# Minibinder design against an archaeal helix-turn-helix regulator

The target was a helix-turn-helix transcriptional regulator from Candidatus Bathyarchaeota archaeon.

Target sequence: MEENLKKEIVQHITKNLLDIQILRIINKQPTWGYQIKKQIEAMSGLKIRHGALYPLLQKLENKGLITSQKQQQGKRTRKMYTLTEKEKNT

Starting minibinder sequence: QYEYEVIVIPYEGGNYLEVEKWKDKNGETYLFIEEQYDPNDPNPPPGEEIEYELTEENKPEIIKEIYKEFKDKLSKEALDEIAKMILQ

Structure prediction before any mutation:
């Protein structure tokens, strides 16, 4: 009972604090969107669609907490995310 | 407001592709292709993902690249379905 409750609490916190987990991933190093997705999937045990993840990343960028830089390799593109000075100071 | 479309395209061995098209609030459109392995496979190959930023100008070249990349894995009908999704 207590072990299952602890697991449920951890899962609930992870789902509701997803923004915080994204920030922690990016704080460790500049990170590509796909790598953020895979790390969250590994941590949460849930499959995350790009249409679910990217609005969260855009929300954080609009708040000024992260910024993105596009990189082009041939026809493929990807965004690398880094923390802004605002997030580093808080 | 966010819009997305996902199609799942099975191919040999129980594997499949998930193709996701997503438009952000600024109107930028993205296409993601992720190869998924059979969930019953005890030793799946590493997963890979391809990401494109779609524009009207680059759609024909991206479609060509997808046909070239997946011609040996997908039927023509499946490739045409992806192309239709890109062109919508």
């Amino acid at each position: 009972m207590e072990e299952n409750l602890k697991k449920e609490i951890v899962q609930h916190i992870t789902k509701n604090l997803l923004d915080i987990q994204i920030l922690r991933i990016i704080n460790k190093q500049p990170t590509w969107g796909y790598q953020i997705k895979k790390q969250i999937e590994a941590m949460s045990g849930l499959k995350i669609r790009h249409g679910a993840l990217y609005p969260l990343l855009q929300k954080l960028e609009n708040k000024g907490l992260i910024t993105s830089q596009k990189q082009q390799q041939g026809k493929r593109t990807r965004k690398m995310y880094t923390l802004t000075e605002k997030e580093k100071n808080t | 407001q966010y819009e997305y479309e996902v199609i799942v395209i099975p191919y040999e061995g129980g594997n499949y592709l998930e193709v996701e098209k997503w438009k952000d609030k600024n109107g930028e459109t993205y296409l993601f292709i992720e190869e998924q392995y059979d969930p019953n496979d005890p030793n799946p190959p590493p997963g890979e993902e391809i990401e494109y930023e779609l524009t009207e100008e680059n759609k024909p070249e991206i479609i060509k690249e997808i046909y070239k990349e997946f011609k040996d894995k997908l039927s023509k009908e499946a490739l045409d379905e992806i192309a239709k999704m890109i062109l919508q």

All structures and binding outcomes described here were predicted by computation rather than measured.

1. For E18K/E34N, the predicted verdict on binding was unfavorable relative to the starting design. The changes replaced a negative charge with a positive one on the binder's strand 2 and removed another on strand 3. Neither design could be placed reliably on the target, so no contacts explained the difference.

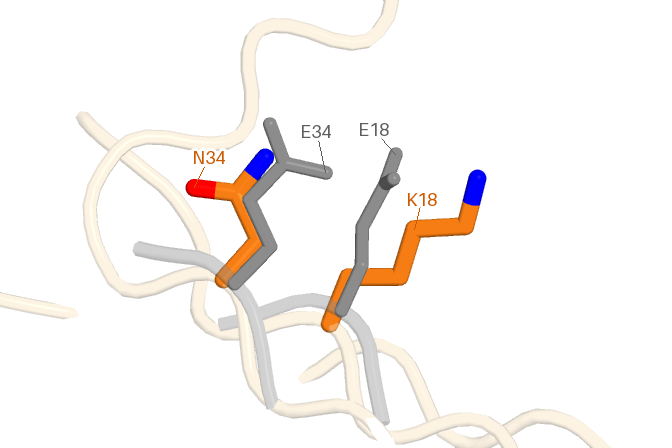
E18K/E34N, with no target residue near enough to draw; close-ups show old side chains in gray, new ones in orange and target residues in blue. Throughout, dashed lines are the polar contacts of just the one model drawn; only those that persist from model to model count as bonds in the text.

2. The computed effect of E20Q/G47R/E65F on binding was unfavorable. This candidate neutralized an acid on strand 2, put arginine at a loop glycine and swapped a helix 1 acid for an aromatic ring. Its binding mode remained uncertain, and no single change could be blamed.

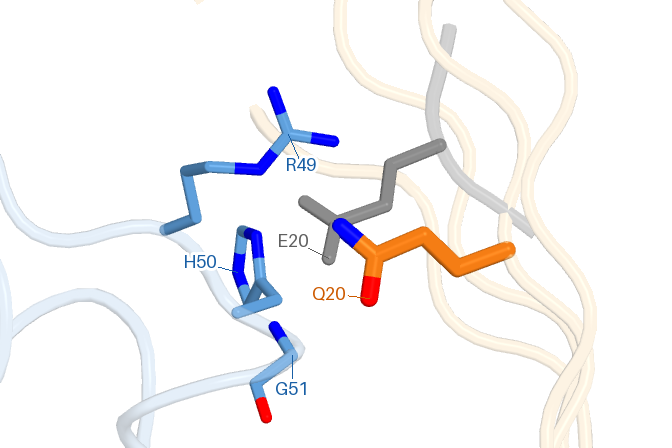
E20Q beside target R49, H50 and G51.

3. E53Q gave a binder predicted to be about as tight as the running best. Replacing this strand 4 acid with an amide of similar size left the docking unresolved, and the change was not kept.

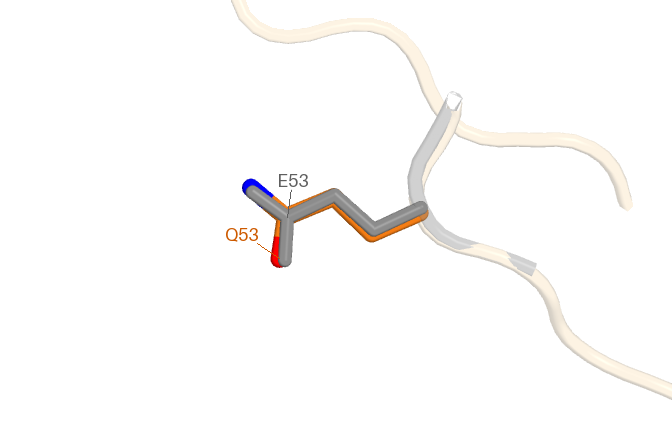
E53Q, with no target residue close enough to show.

4. As a result of E18G/E20Q, predicted affinity decreased. Strand 2 lost two negative charges and gained a glycine, which generally destabilizes strands. Either could have mattered, but there was no dependable interface to inspect.

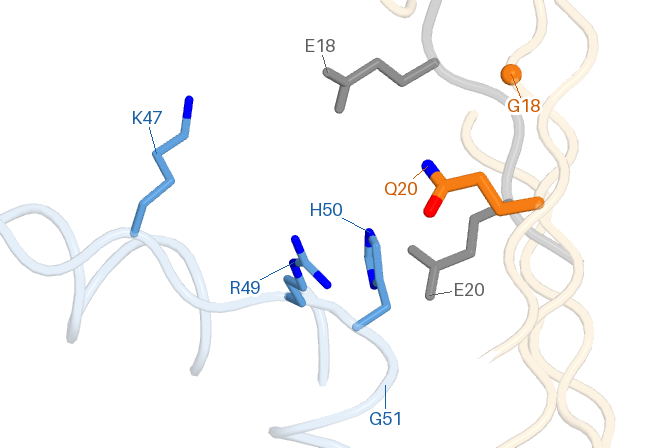
E18G/E20Q with target K47, R49, H50 and G51.

5. When it came to E20R, modelled binding got worse. This charge reversal on strand 2 again gave no trustworthy complex, but because it came alone, it suggested that binder position 20 preferred an acid to a base.

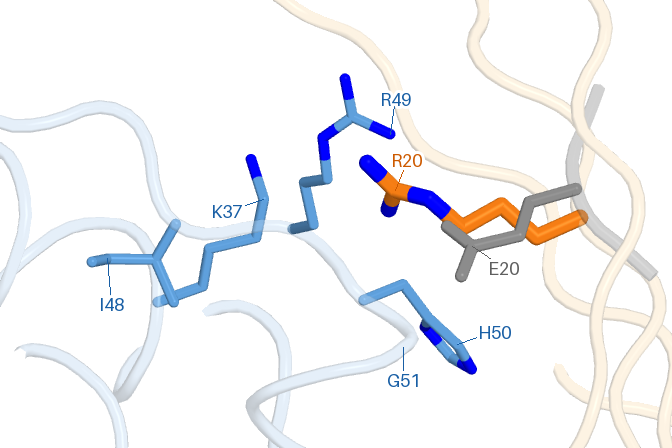
E20R with target K37, I48, R49, H50 and G51.

6. The computed verdict on Y2L/E49K was unfavorable. A loop tyrosine near the binder's N-terminus became leucine, and a strand 4 acid became basic. The placement was too uncertain to reveal a cause.

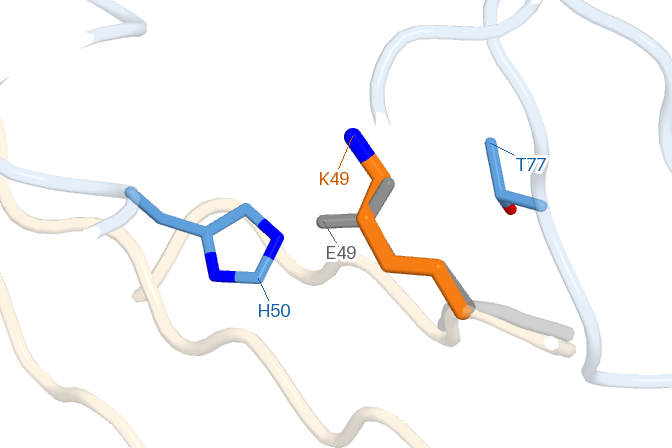
E49K near target H50 and T77.

7. E20Y/Q36V/E48Y had an unfavorable predicted effect on binding. Tyrosines replaced acids on strands 2 and 4, and valine replaced an amide on strand 3. The added nonpolar surface did not produce a well-defined interface.

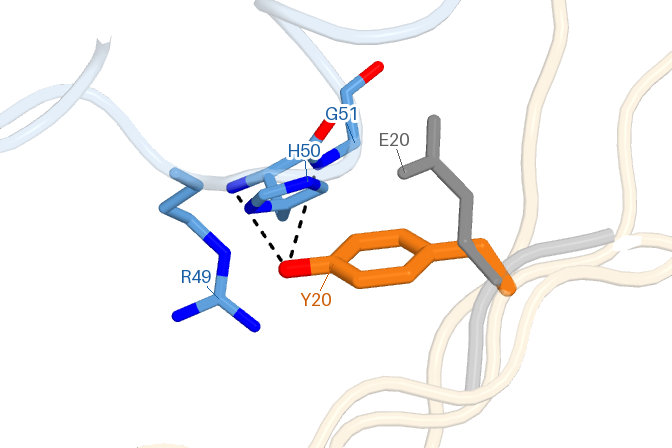
E20Y with target R49, H50 and G51.

8. E18A yielded a binder expected to be looser than the running best. Contacts again offered no explanation, though the isolated change implied that this strand 2 glutamate served better than a methyl group. The starting design remained the running best.

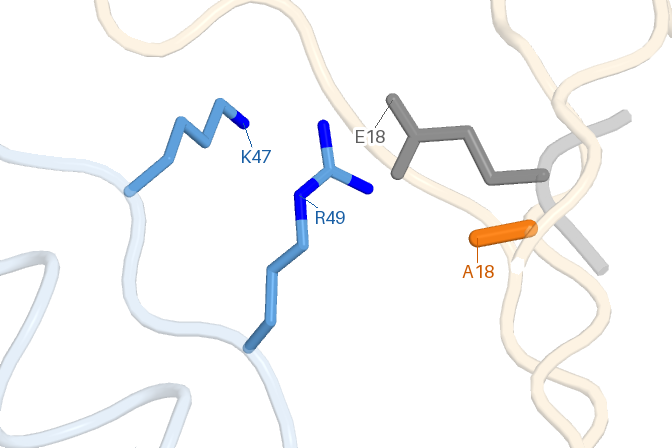
E18A beside target K47 and R49.

9. With E51S/E65D, predicted affinity increased greatly, and this candidate became the running best. A credible interface appeared where none had been resolved. On strand 4, binder S51 hydrogen-bonded to the backbone of target T77, including a backbone-to-backbone bond of the kind that pairs strands. On helix 1, binder D65 formed a salt bridge with target R76. The smaller serine may have let the strands approach while aspartate kept a useful negative charge, but neither change was tested alone.

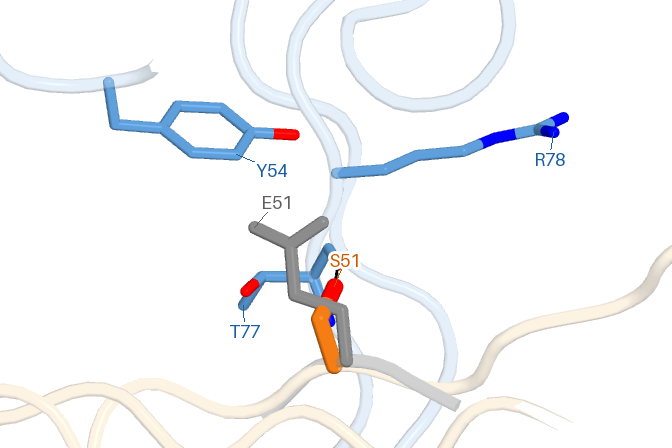
E51S with target Y54, T77 and R78.

10. In the case of E20K/E49H/E61Q, modelled binding got far worse. Binder E20 had hydrogen-bonded to target H50 and to the backbone of H50 and G51. Binder E49 had rested against target Y34 and H50, hydrogen-bonding to the latter, and binder E61 on helix 1 had lain against target K75. The candidate no longer docked convincingly, plausibly because the polar network around target H50 was disrupted.

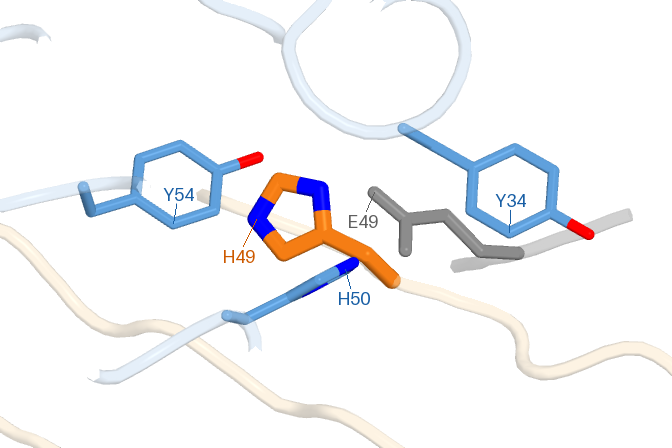
E49H among target Y34, H50 and Y54.

11. For E34A/I50D, the predicted verdict was strongly unfavorable. Binder E34, although close to the like-charged target E41, had formed salt bridges with target K37, K38 and K47 and a hydrogen bond with target Y34. Binder I50 on strand 4 had packed against target R76. Alanine cannot pair with lysines and aspartate offers little nonpolar surface, so either change might explain why the binding mode became uncertain.

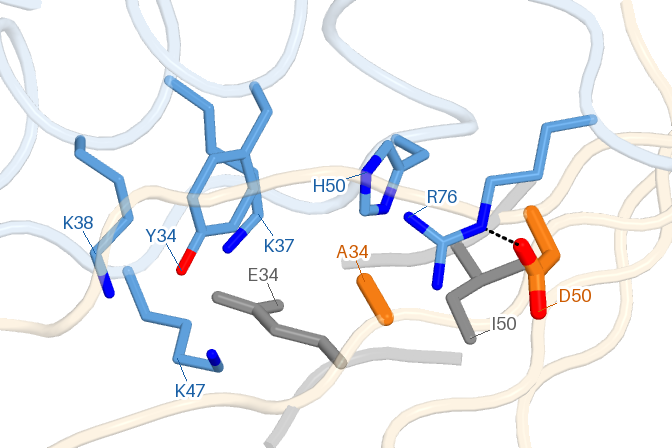
E34A/I50D with target Y34, K37, K38, K47, H50 and R76.

12. The computed effect of E49A/S51A was sharply unfavorable. These strand 4 residues had engaged target Y34, H50 and T77, and with alanines the complex was poorly defined. Alanine can still make backbone hydrogen bonds, so the loss of one or both polar side chains was the likelier cause.

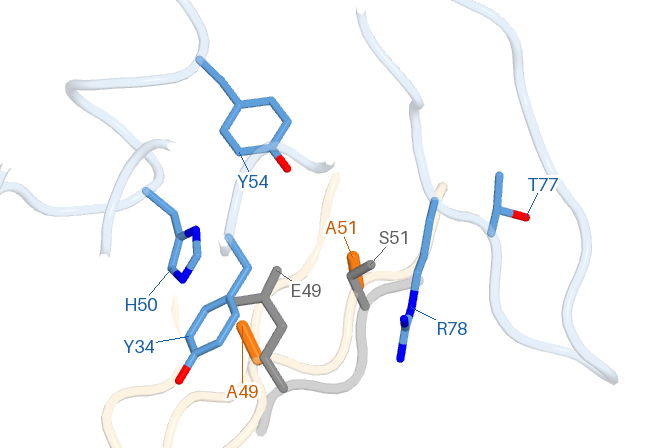
E49A/S51A with target Y34, H50, Y54, T77 and R78.

13. Y30V/Y52F/I62K produced a binder predicted to be much looser than the running best. Binder Y52 on strand 4 had leaned on target K75 and R76, whereas binder Y30 on strand 3 and I62 on helix 1 had only grazed target Q58 and K75, respectively. No reliable placement survived. These modest contacts did not readily explain so large a loss, and the binder's own packing may have suffered.

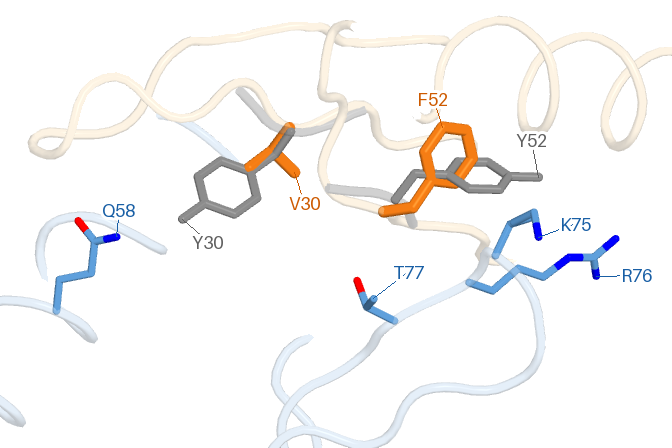
Y30V/Y52F, overlaid on the earlier pose, with target Q58, K75, R76 and T77.

14. As a result of Y30W, predicted affinity increased, and the change was carried forward. Where tyrosine had merely brushed target Q58, tryptophan hydrogen-bonded to target Y54 and packed against Y54, K70, T77 and K79. Its larger ring presumably suited this patch of aromatic surface and long lysine side chains. Elsewhere, binder E28 gained salt bridges with target K70 and K79, and the backbone of binder G47 hydrogen-bonded to target Y34. Binder Y4 and W22 lost their packing against target R49 and G51, respectively.

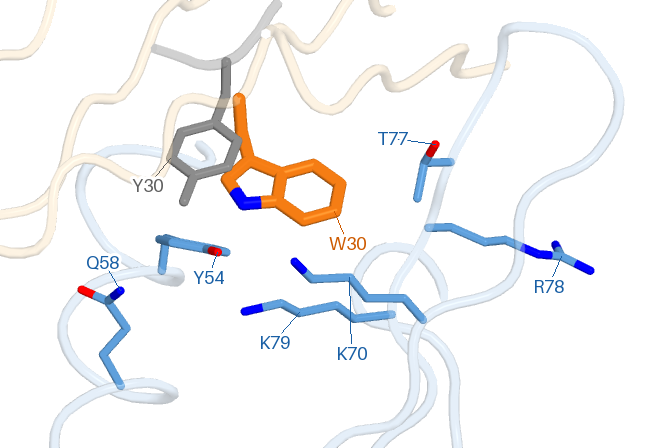
Y30W with target Y54, Q58, K70, T77, R78 and K79.

15. When it came to F32M/Q36L, both on strand 3, modelled binding got worse. Binder F32 had contacted target H50 and Y54, but methionine reached only H50. Position 36 was peripheral before and after. Binder W22 lost contact with target P55, and binder D24 and E34 lost hydrogen bonds to target Q58 and Y34, respectively. New contacts, including a salt bridge from binder D24 to target K79, apparently did not compensate. The missing ring was a plausible cause, though not an isolated one.

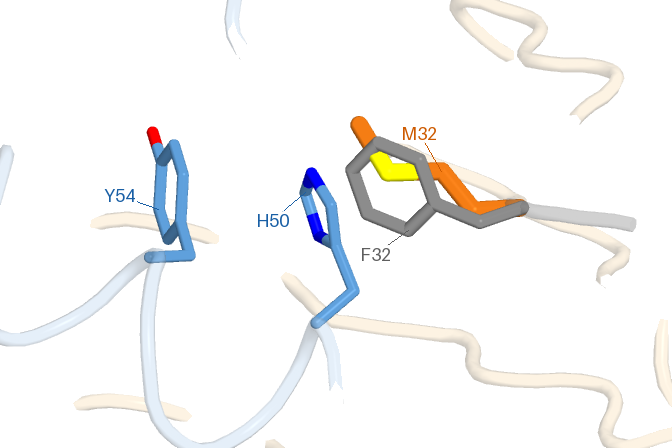
F32M beside target H50 and Y54.

16. The predicted verdict on N15G was neutral. Neither asparagine nor glycine at this strand 2 position made a lasting contact with the target, which probably explained the indifference. The running best was unchanged.

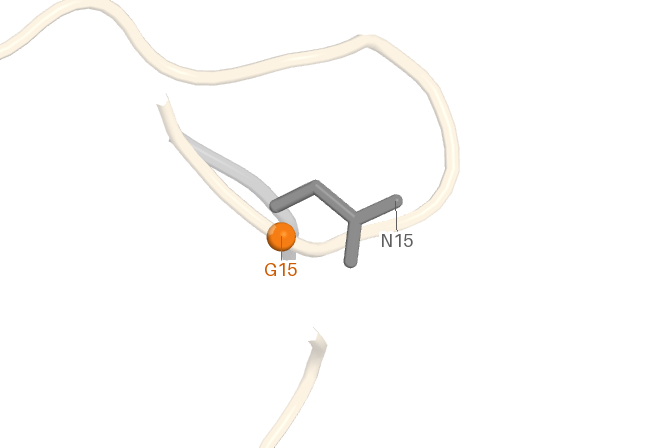
N15G, with no target residue within drawing distance.

17. W22I/G47P/E61D had a strongly favorable computed effect on binding and became the running best. On strand 2, binder W22 had covered target Y54 and P55, whereas isoleucine sat against H50 and Y54. Proline in the loop gave up glycine's backbone hydrogen bond to target Y34 and only skimmed Y34 and K38, while binder D61 kept the contact with target K75. Binder D24 gained packing and a hydrogen bond with target Y54, and binder E20 lost its bond to the target H50 side chain. A better fit at position 22 or a stiffer loop might have helped, but the contributions could not be separated.

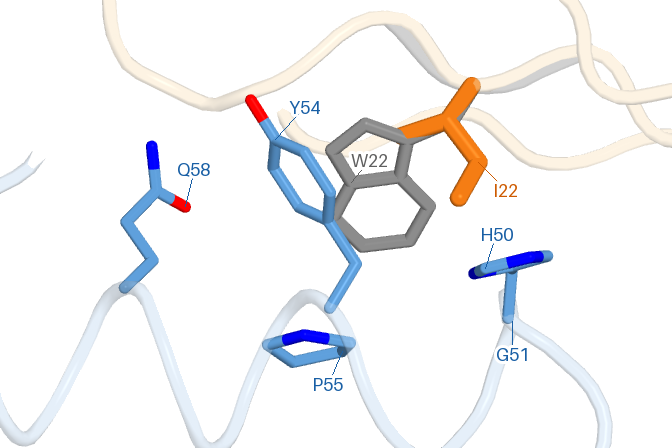
W22I with target H50, G51, Y54, P55 and Q58.

18. E18M/E48R gave a binder predicted to be about as tight as the running best, and it was not kept. Binder position 18 traded salt bridges with target K47 and R49 for packing against R49. Position 48 went from lightly touching target Y34 to holding a positive charge near target R76, and binder E34 lost its hydrogen bond to target Y34. The contacts did not explain why this cost so little.

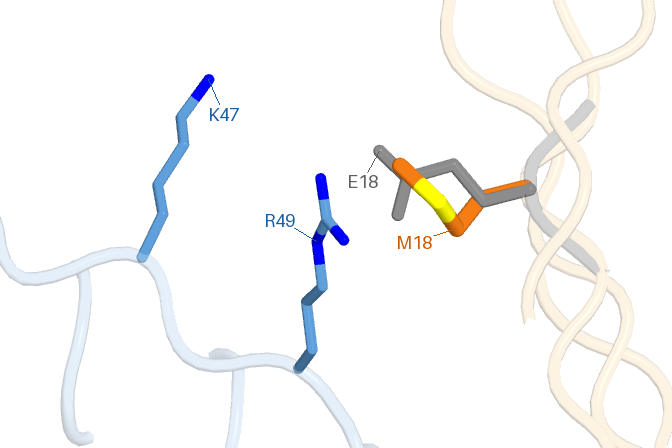
E18M beside target K47 and R49.

The overall best was candidate 17, which carried W22I/Y30W/G47P/E51S/E61D/E65D and was predicted to bind far better than the start, with a confidently modelled interface.

Final sequence: QYEYEVIVIPYEGGNYLEVEKIKDKNGETWLFIEEQYDPNDPNPPPPEEISYELTEENKPDIIKDIYKEFKDKLSKEALDEIAKMILQ

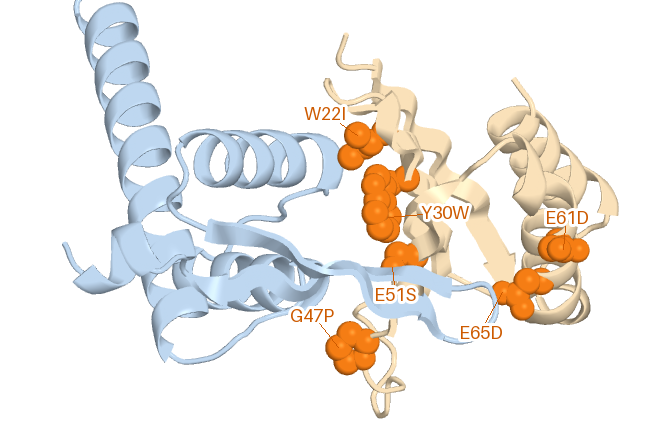
The final complex, with the target in pale blue, the binder in pale orange and side chains that differ from the start as orange spheres.

The predictions favored an acidic binder face against this lysine- and arginine-rich site. Binder E34 paired with target K37 and K38, E28 with target K70 and K79, E53 with target K70, and D65 and E69 with target R76. Binder E20 and E49 supplied hydrogen bonds around target H50, as D24 did at target Y54 and Q58. The salt bridges of binder E18 appeared more negotiable, at least when methionine replaced it alongside E48R.

Among these charges, the predictions favored nonpolar side chains over target H50 and Y54: tryptophan at binder position 30, the only gain traced to a single change, with isoleucine at 22 and phenylalanine at 32. They also favored a small polar serine at binder position 51 against the backbone of target T77, flanked by binder I50 and Y52 packing on target R76. They disfavored reversing the charge at binder position 20, trimming position 18 to alanine, and combinations that removed the acids at 20, 34 or 49 or the rings at 30 or 32.